The target is the bacterial death-on-curing protein: MQLLYFDVNHAVREHDFIIDKSGGRHGYKDLGLVESVLEHMTNDLYYPEIEDKAAFLCYSIIKNHSFTDGNKRSAIVLTSYFLEINGLGHCVSHFIREIENYAVYVAANFINQEVLHDIITSIIYEDDYTEELKIEIASALSNQLPMILDSEEEEQDDAF

The starting minibinder has 64 residues: MSEPKTLFEIYEDLIEEVAERLEEEEEEEESEEVEELKEFYDRLKERASLLLDLIFGDGDKDDN

This is the structural model for those sequences.
């Protein structure tokens, strides 16, 4: 089945809606980056399945900083829209719940595109994460756990 | 041409349309189709609610 896509005008509309509702700073640092992501994700050679495209879209909007503000929220909303228009609206609630937490880790470079892809794949096709994915997430986060928990849990790091 | 609808606006429109259909079905006996429509309605409301929480949660600097 051929997938449906959207253009930069829609992406801007979604971003502006987010900022209008929540506050924050309007503005775009480089809309050419958004347009490039939306064009590139259509390439079935690099992104053969919908989960490949969704992961690339979500990851790229978070990392490229094309908007002055709201990049994580825009990434989540735009990816949710992509899922919805392609018949995967039933996944959107689960996607939002899960990705909100992982988007922070993507922005902080704890989670790369491959891990994000595996998370999104699990959301679309599986009820539970596989054991391999759970290990992959835990491994990606373990190097930063002391920094995340250092305020109250410094004493519990003595296992090092 | 008109501006594209945001995902939230799309959900609002769908919720309103489904709500109208459910009101029409109240005059008839409940059926499998009505039950499916109620479930769809509930899922749409959940999507819209989560989306709204996402949008407001990041932009508000209210005390935490």
């Amino acid at each position: 089945m051929q997938l449906l896509y959207f253009d930069v005008n829609h992406a801007v509309r979604e971003h502006d809606f987010i900022i209008d509702k929540s506050g924050g700073r309007h503005g775009y640092k480089d809309l050419g980056l958004v347009e490039s992501v939306l064009e590139h994700m259509t390439n079935d050679l690099y992104y053969p399945e919908i989960e490949d495209k969704a992961a690339f879209l979500c990851y790229s909007i978070i990392k490229n900083h094309s908007f002055t503000d709201g990049n994580k929220r825009s990434a989540i909303v735009l990816t949710s829209y992509f899922l919805e228009i392609n018949g995967l609206g039933h996944c959107v609630s689960h996607f939002i719940r899960e990705i909100e937490n992982y988007a922070v880790y993507v922005a902080a470079n704890f989670i790369n595109q491959e891990v994000l892809h595996d998370i999104i794949t699990s959301i679309i096709y599986e009820d539970d994460y596989t054991e391999e994915l759970k290990i992959e997430i835990a491994s990606a986060l373990s190097n930063q756990l002391p920094m995340i928990l250092d305020s109250e849990e410094e004493e519990q790091d003595d296992a090092f | 041409m008109s501006e594209p609808k945001t995902l939230f606006e799309i959900y609002e429109d769908l919720i309103e349309e489904v709500a109208e259909r459910l009101e029409e079905e109240e005059e008839e006996e409940e059926s499998e189709e009505v039950e499916e429509l109620k479930e769809f309605y509930d899922r749409l409301k959940e999507r819209a609610s989560l989306l709204l929480d996402l949008i407001f949660g990041d932009g508000d600097k209210d005390d935490n």

The site is mostly helical, with hydrophobic target residues (Phe17, Ile18, Val77, Tyr81, Val92, Ile96) among charged ones (Arg13, Glu14, Arg73, Glu84, Arg97). The binder covers it with an N-terminal loop and two helices. All structures and outcomes here are computed, and none has been checked by experiment. Each design is made from, and compared with, the best so far, which I call the reference.

The first mutation is p.Leu51Gly, in the binder's second helix, where leucine rests against target Val77 and Ile96. The way I see it, this is a large loss for predicted binding. The variant cannot be placed reliably on the target. Glycine probably leaves a hydrophobic gap and may also loosen the helix.

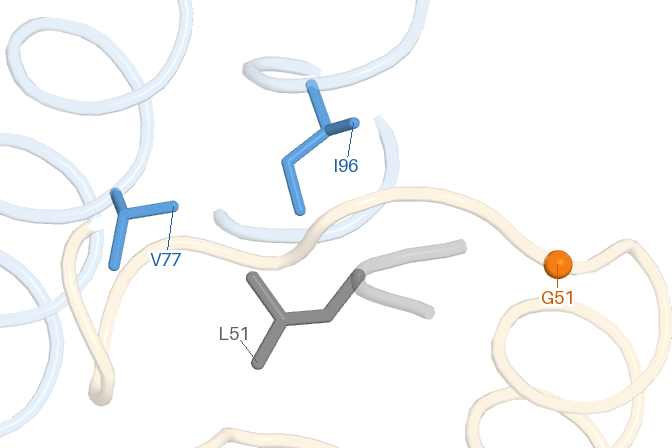
The p.Leu51Gly variant is laid onto the earlier pose, with the old side chain gray, the new residue orange, and target Val77 and Ile96 blue. Here and below, any dashes link polar atoms that lie close in one sampled model; the description keeps to bonds found in a majority of the models.

In the binder's N-terminal loop, Lys5 only grazes target His10 and Glu14. In the p.Lys5Pro variant, predicted binding is about as strong as in the reference. Proline brushes target His10, Arg13 and Tyr81, and binder Leu54 picks up target Ile96. Position 5 seems too peripheral to matter much.

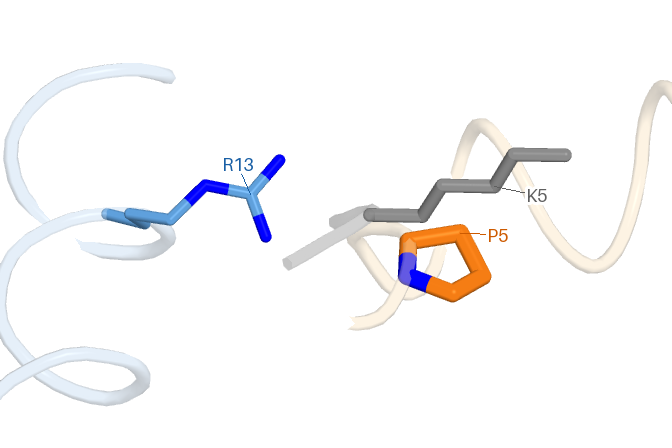
Here p.Lys5Pro is shown with target Arg13.

Ser49, in the binder's second helix, has no lasting target contact. If the binder is given p.Ser49Asp, it is expected to bind much the same. Aspartate finds no partner either, and a new salt bridge from binder Asp62 to target Lys72 brings no evident benefit.

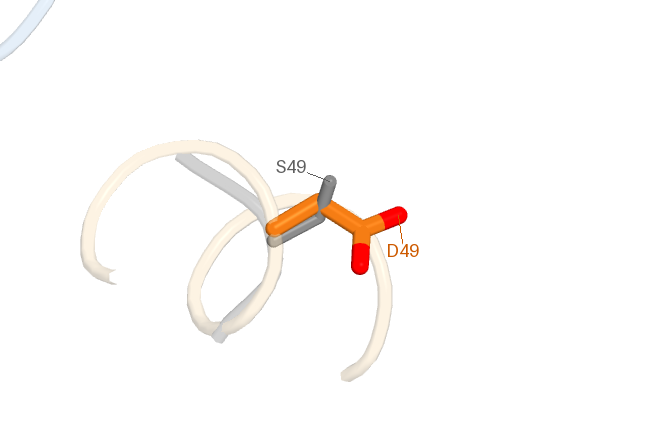
This is p.Ser49Asp, with no target residue close enough to draw.

Binder Glu46 lies against target Ser93 and pairs with Arg97, while binder Asp58 has no regular partner. Flagging p.Glu46Asp with p.Asp58Glu: probably indistinguishable from the reference in modelled binding. Asp46 keeps the salt bridge and hydrogen-bonds to target Ser93, and Glu58 reaches target Arg73. Both swaps are conservative, which may explain the tie.

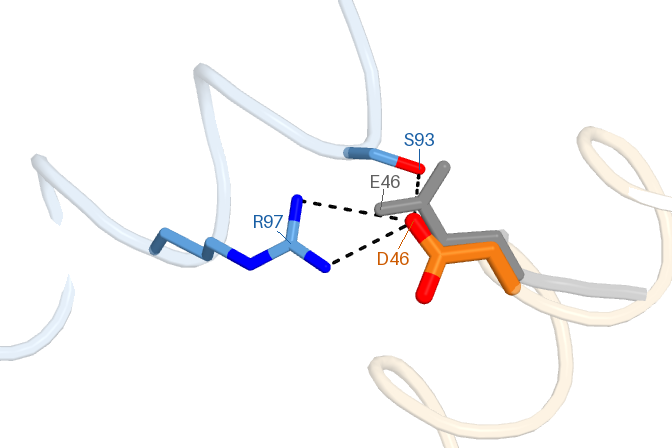
The view shows p.Glu46Asp beside target Ser93 and Arg97.

Mutation p.Lys5Gln returns to the binder lysine that skims target His10 and Glu14. Against the reference, predicted binding is a tie. Glutamine makes the same glancing contacts, suggesting that the positive charge is dispensable.

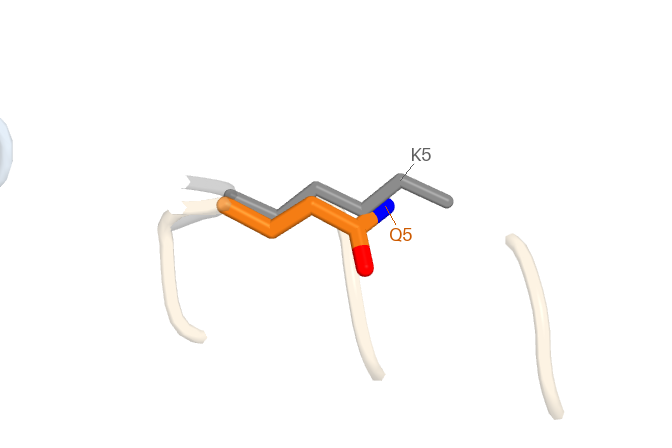
Here is p.Lys5Gln, with no target residue within drawing range.

Mutation p.Tyr11Glu changes a tyrosine in the binder's first helix that leans on target Glu84 and hydrogen-bonds to it. As I read the prediction, this is a severe loss for binding. No dependable bound arrangement emerges. Losing the ring and its hydrogen bond is the likely cause, perhaps compounded by repulsion between the two carboxylates.

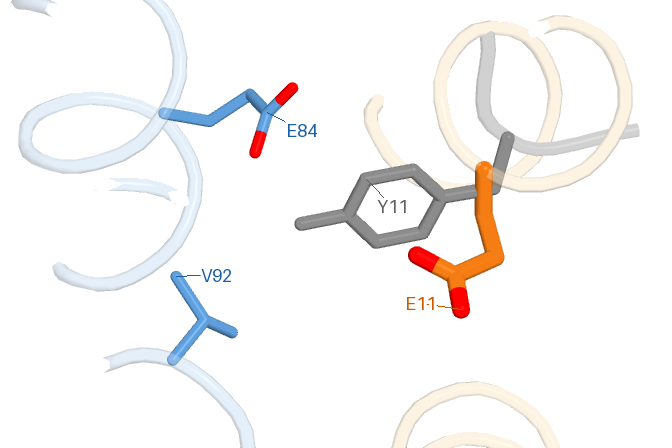
Target Glu84 and Val92 are drawn around p.Tyr11Glu.

The next design combines p.Thr6Ile and p.Arg47Asn. Binder Thr6 touches target Arg13, Glu14 and Phe17, while binder Arg47 forms a salt bridge with target Glu84 and hydrogen-bonds to the Gly89 backbone. In this variant, predicted binding is stronger than in the reference, so both mutations carry forward. Ile6 keeps the same neighbours, and Asn47 sits against target Val92 and hydrogen-bonds to the Ser93 backbone. Isoleucine may suit the target's Phe17 ring better, and the short amide may fit more snugly than arginine, but neither mutation can be credited alone.

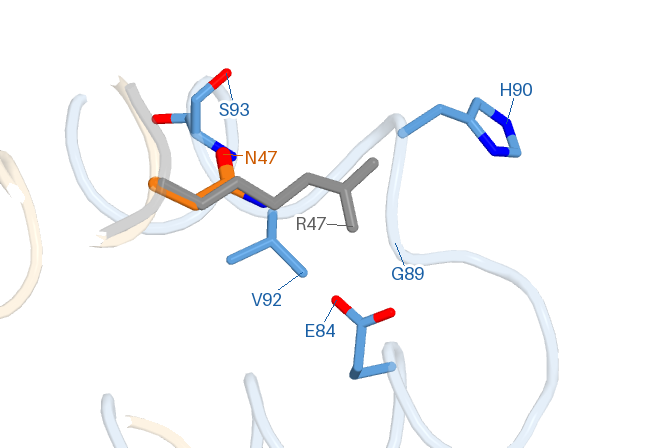
Here p.Arg47Asn appears with target Glu84, Gly89, His90, Val92 and Ser93.

In the new reference, binder Tyr11 still contacts and hydrogen-bonds to target Glu84. If the binder is given p.Tyr11Asn, it is predicted to bind far worse. Its placement becomes uncertain. Since a neutral replacement also fails, I infer that the tyrosine's bulk and reach matter, whatever charge repulsion adds.

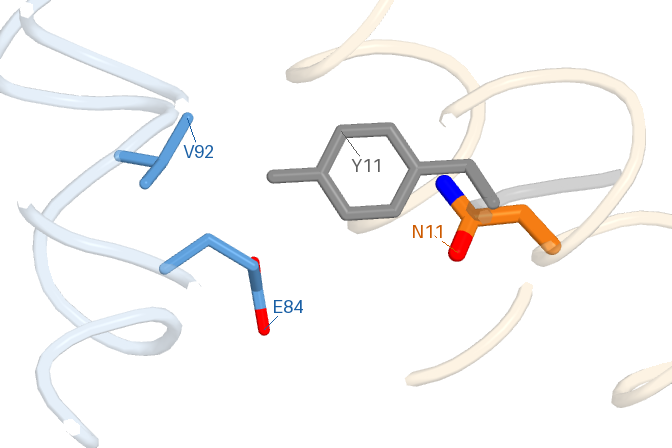
The p.Tyr11Asn variant is overlaid on the earlier pose, near target Glu84 and Val92.

Binder Leu7 nestles among target Ser80, Tyr81 and Glu84, and its backbone hydrogen-bonds to target Glu14. Binder Glu46 still meets target Ser93 and Arg97. Flagging p.Leu7Tyr with p.Glu46His: predicted to be much looser than the reference. There is no trustworthy pose to inspect. Tyrosine may crowd the space that leucine fills, though the histidine could contribute too.

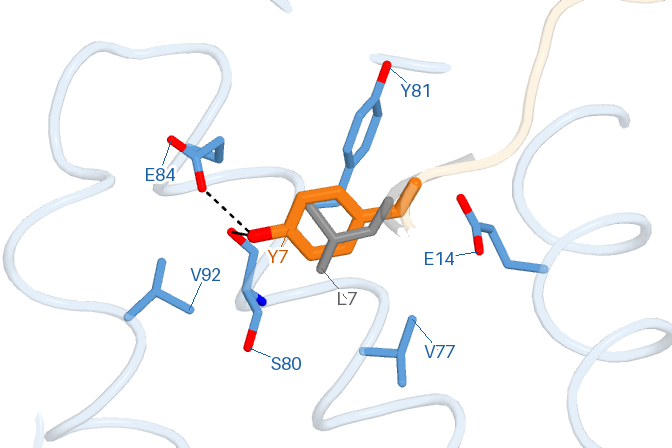
This shows p.Leu7Tyr among target Glu14, Val77, Ser80, Tyr81, Glu84 and Val92.

Another pair, p.Leu7Trp and p.Arg43Leu, replaces that same leucine and a binder arginine that touches target His90 and hydrogen-bonds to the Gly89 backbone. Variant versus reference in computed binding: a wide advantage to the reference. The binder again finds no convincing position. A second failure with an aromatic at position 7 fits a size limit, but the lost arginine confounds that reading.

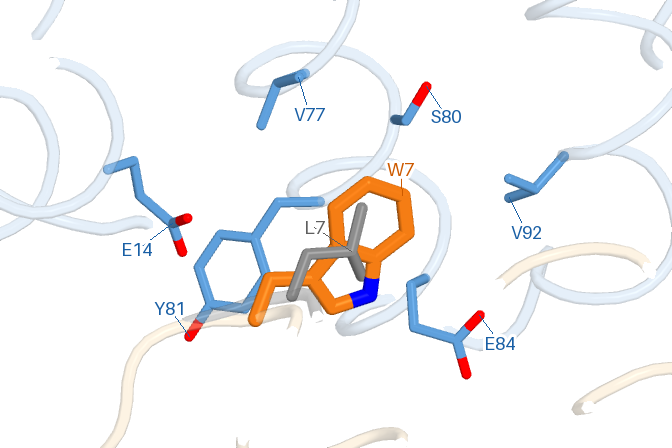
This shows p.Leu7Trp among target Glu14, Val77, Ser80, Tyr81, Glu84 and Val92.

Mutation p.Arg43His changes only that arginine, next to target Gly89 and His90. To my eye, the prediction is a loss for binding. Histidine keeps both contacts, but binder Asn47 loses its hydrogen bond to the target Ser93 backbone. That loss, or the reduced positive charge, may outweigh new contacts from binder Leu54 to target Ile96 and from binder Asp60 to the target Arg73 backbone.

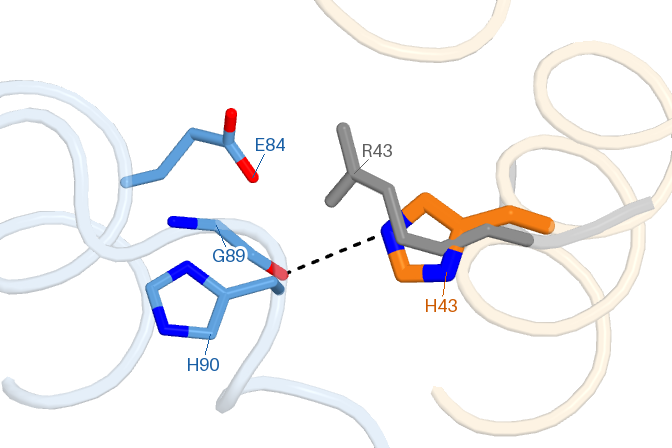
Target Glu84, Gly89 and His90 are shown with p.Arg43His.

Back at binder Glu46, the partners are target Ser93 and Arg97. In the p.Glu46Gln variant, modelled binding is about as strong as in the reference. Glutamine stays against Ser93 but gives up the salt bridge, so that ion pair appears to be worth little, as is common for charges near solvent.

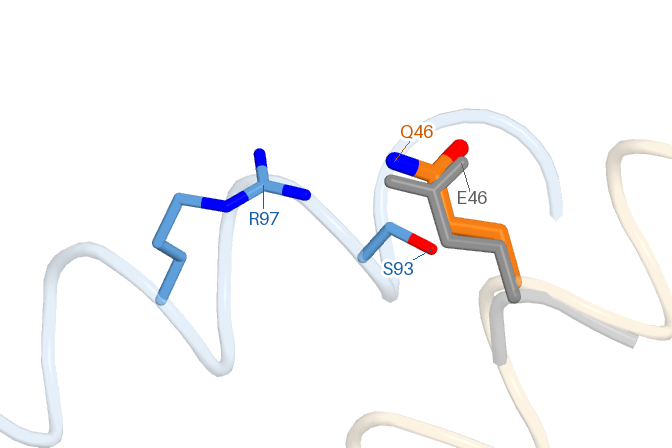
Here p.Glu46Gln is drawn with target Ser93 and Arg97.

The backbone of binder Pro4 hydrogen-bonds to target Arg13. Given p.Pro4Trp, the binder is expected to bind much worse. The complex has no well-defined geometry. Proline may hold the loop in a useful shape, or tryptophan may simply be too large here.

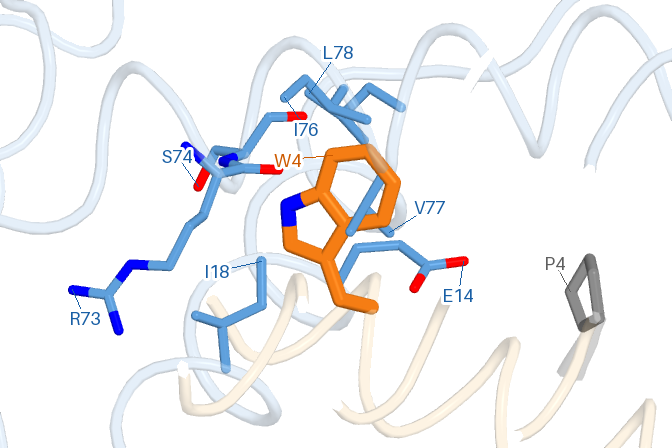
The p.Pro4Trp variant is laid onto the earlier pose, with target residues including Glu14, Ile18, Arg73 and Val77.

Leu50, in the binder's second helix, presses against target Ser93, Ile96 and Arg97. Flagging p.Leu50Ala: predicted to be tighter than the reference, which it now replaces. Alanine keeps those neighbours, while target Arg97 gains a hydrogen bond from binder Ser49 and a salt bridge from binder Asp53. Binder Leu54 also reaches target Ile96. The smaller side chain plausibly lets the helix and the target arginine settle closer together.

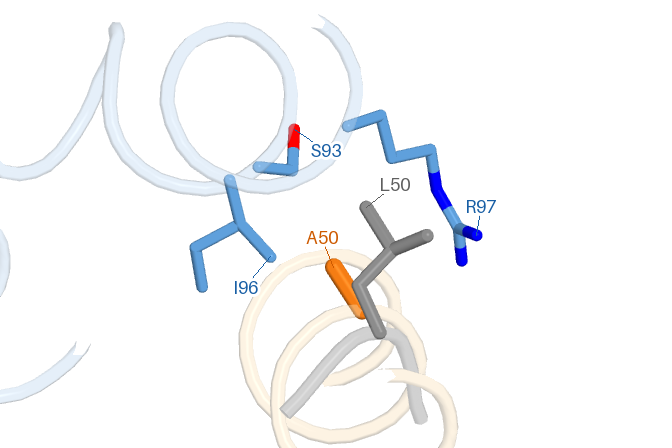
The view shows p.Leu50Ala with target Ser93, Ile96 and Arg97.

Next come p.Leu37Ala and p.Arg43Asp. Binder Leu37 makes no persistent target contact, and binder Arg43 now only brushes target His90. Variant versus reference in predicted binding: the reference wins by a long way. No reliable complex is found. Aspartate may be unwelcome near target Glu84, although this design alone cannot exclude an effect of Ala37 on the binder's fold.

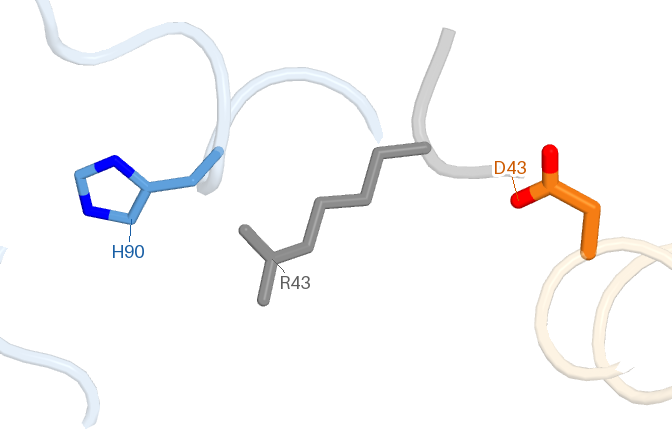
Here p.Arg43Asp is overlaid on the earlier pose beside target His90.

Mutation p.Ser49Asp comes up again, now that the binder's serine hydrogen-bonds to target Arg97. The way I see it, this is a non-event for predicted binding. Aspartate makes only faint contact with that arginine, perhaps because binder Asp53 already supplies a countercharge.

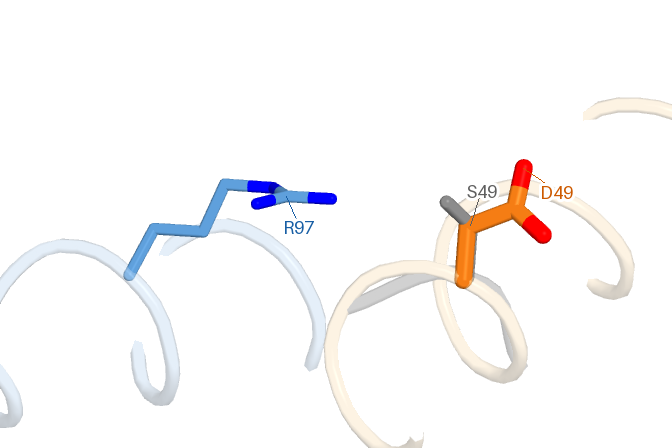
Target Arg97 is drawn next to p.Ser49Asp.

Binder Leu37 and Phe40 both lie in the second helix without sustained target contact. In the variant with p.Leu37Ala and p.Phe40Arg, predicted binding roughly matches the reference, which stays. Neither new residue engages the target, and added contacts from binder Asp62 to target Asn71 and Lys72 make no clear difference. Since Ala37 is tolerated here, Asp43 is the likelier cause of the earlier pair's loss.

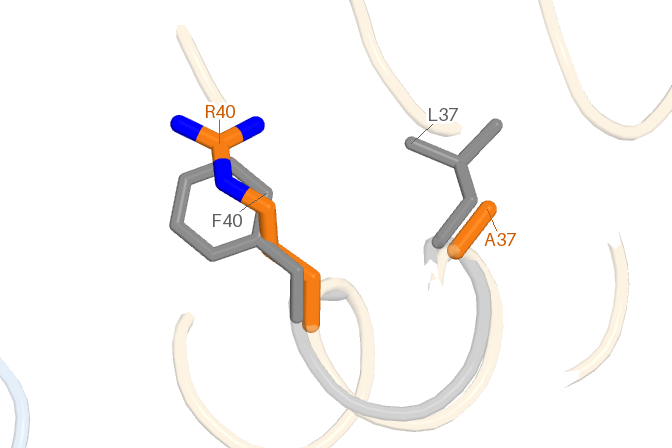
These are p.Leu37Ala and p.Phe40Arg, with no target residue near enough to draw.

The best design overall carries p.Thr6Ile, p.Arg47Asn and p.Leu50Ala. Its interface is confidently modelled, and it is predicted to bind far better than the start: MSEPKILFEIYEDLIEEVAERLEEEEEEEESEEVEELKEFYDRLKENASALLDLIFGDGDKDDN

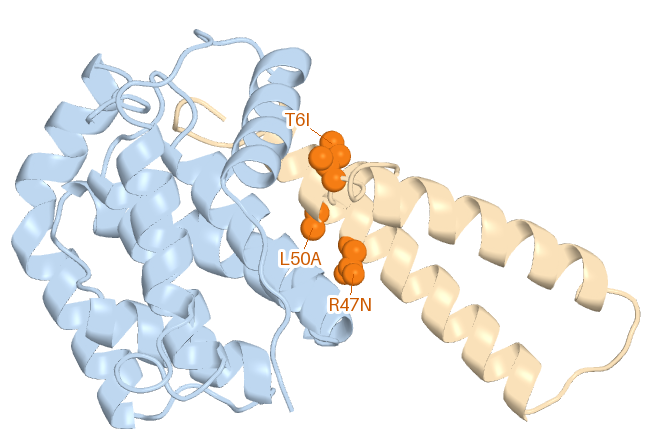
The whole final complex shows the target in pale blue and the binder in pale orange, with side chains that differ from the start as orange spheres.

The predictions favor a hydrophobic interface with polar contacts around it. Binder Leu51 covers target Val77 and Ile96, Tyr11 supplies a ring and a hydrogen bond at target Glu84, and Pro4 holds its place by target Arg13. Leucine also looks like the size to keep at binder position 7, against target Tyr81. Binder Phe8, Ile10, Leu54, Ile55 and Phe56 extend the contact surface, though no mutation tests them. Alanine is preferred to leucine at binder position 50, where it seems to give Ser49 and Asp53 access to target Arg97. Binder Ile6 and Asn47 are favored as a pair, and arginine remains the best residue tried at 43.

On the binder, the predictions argue against glycine at 51, smaller polar residues at 11, tryptophan at 4 and histidine at 43, and probably also against aromatics at 7 or an acid at 43. Positions 5, 46 and 49 tolerate the single mutations tried, so an added or lost salt bridge is not by itself a good guide to predicted binding on this target.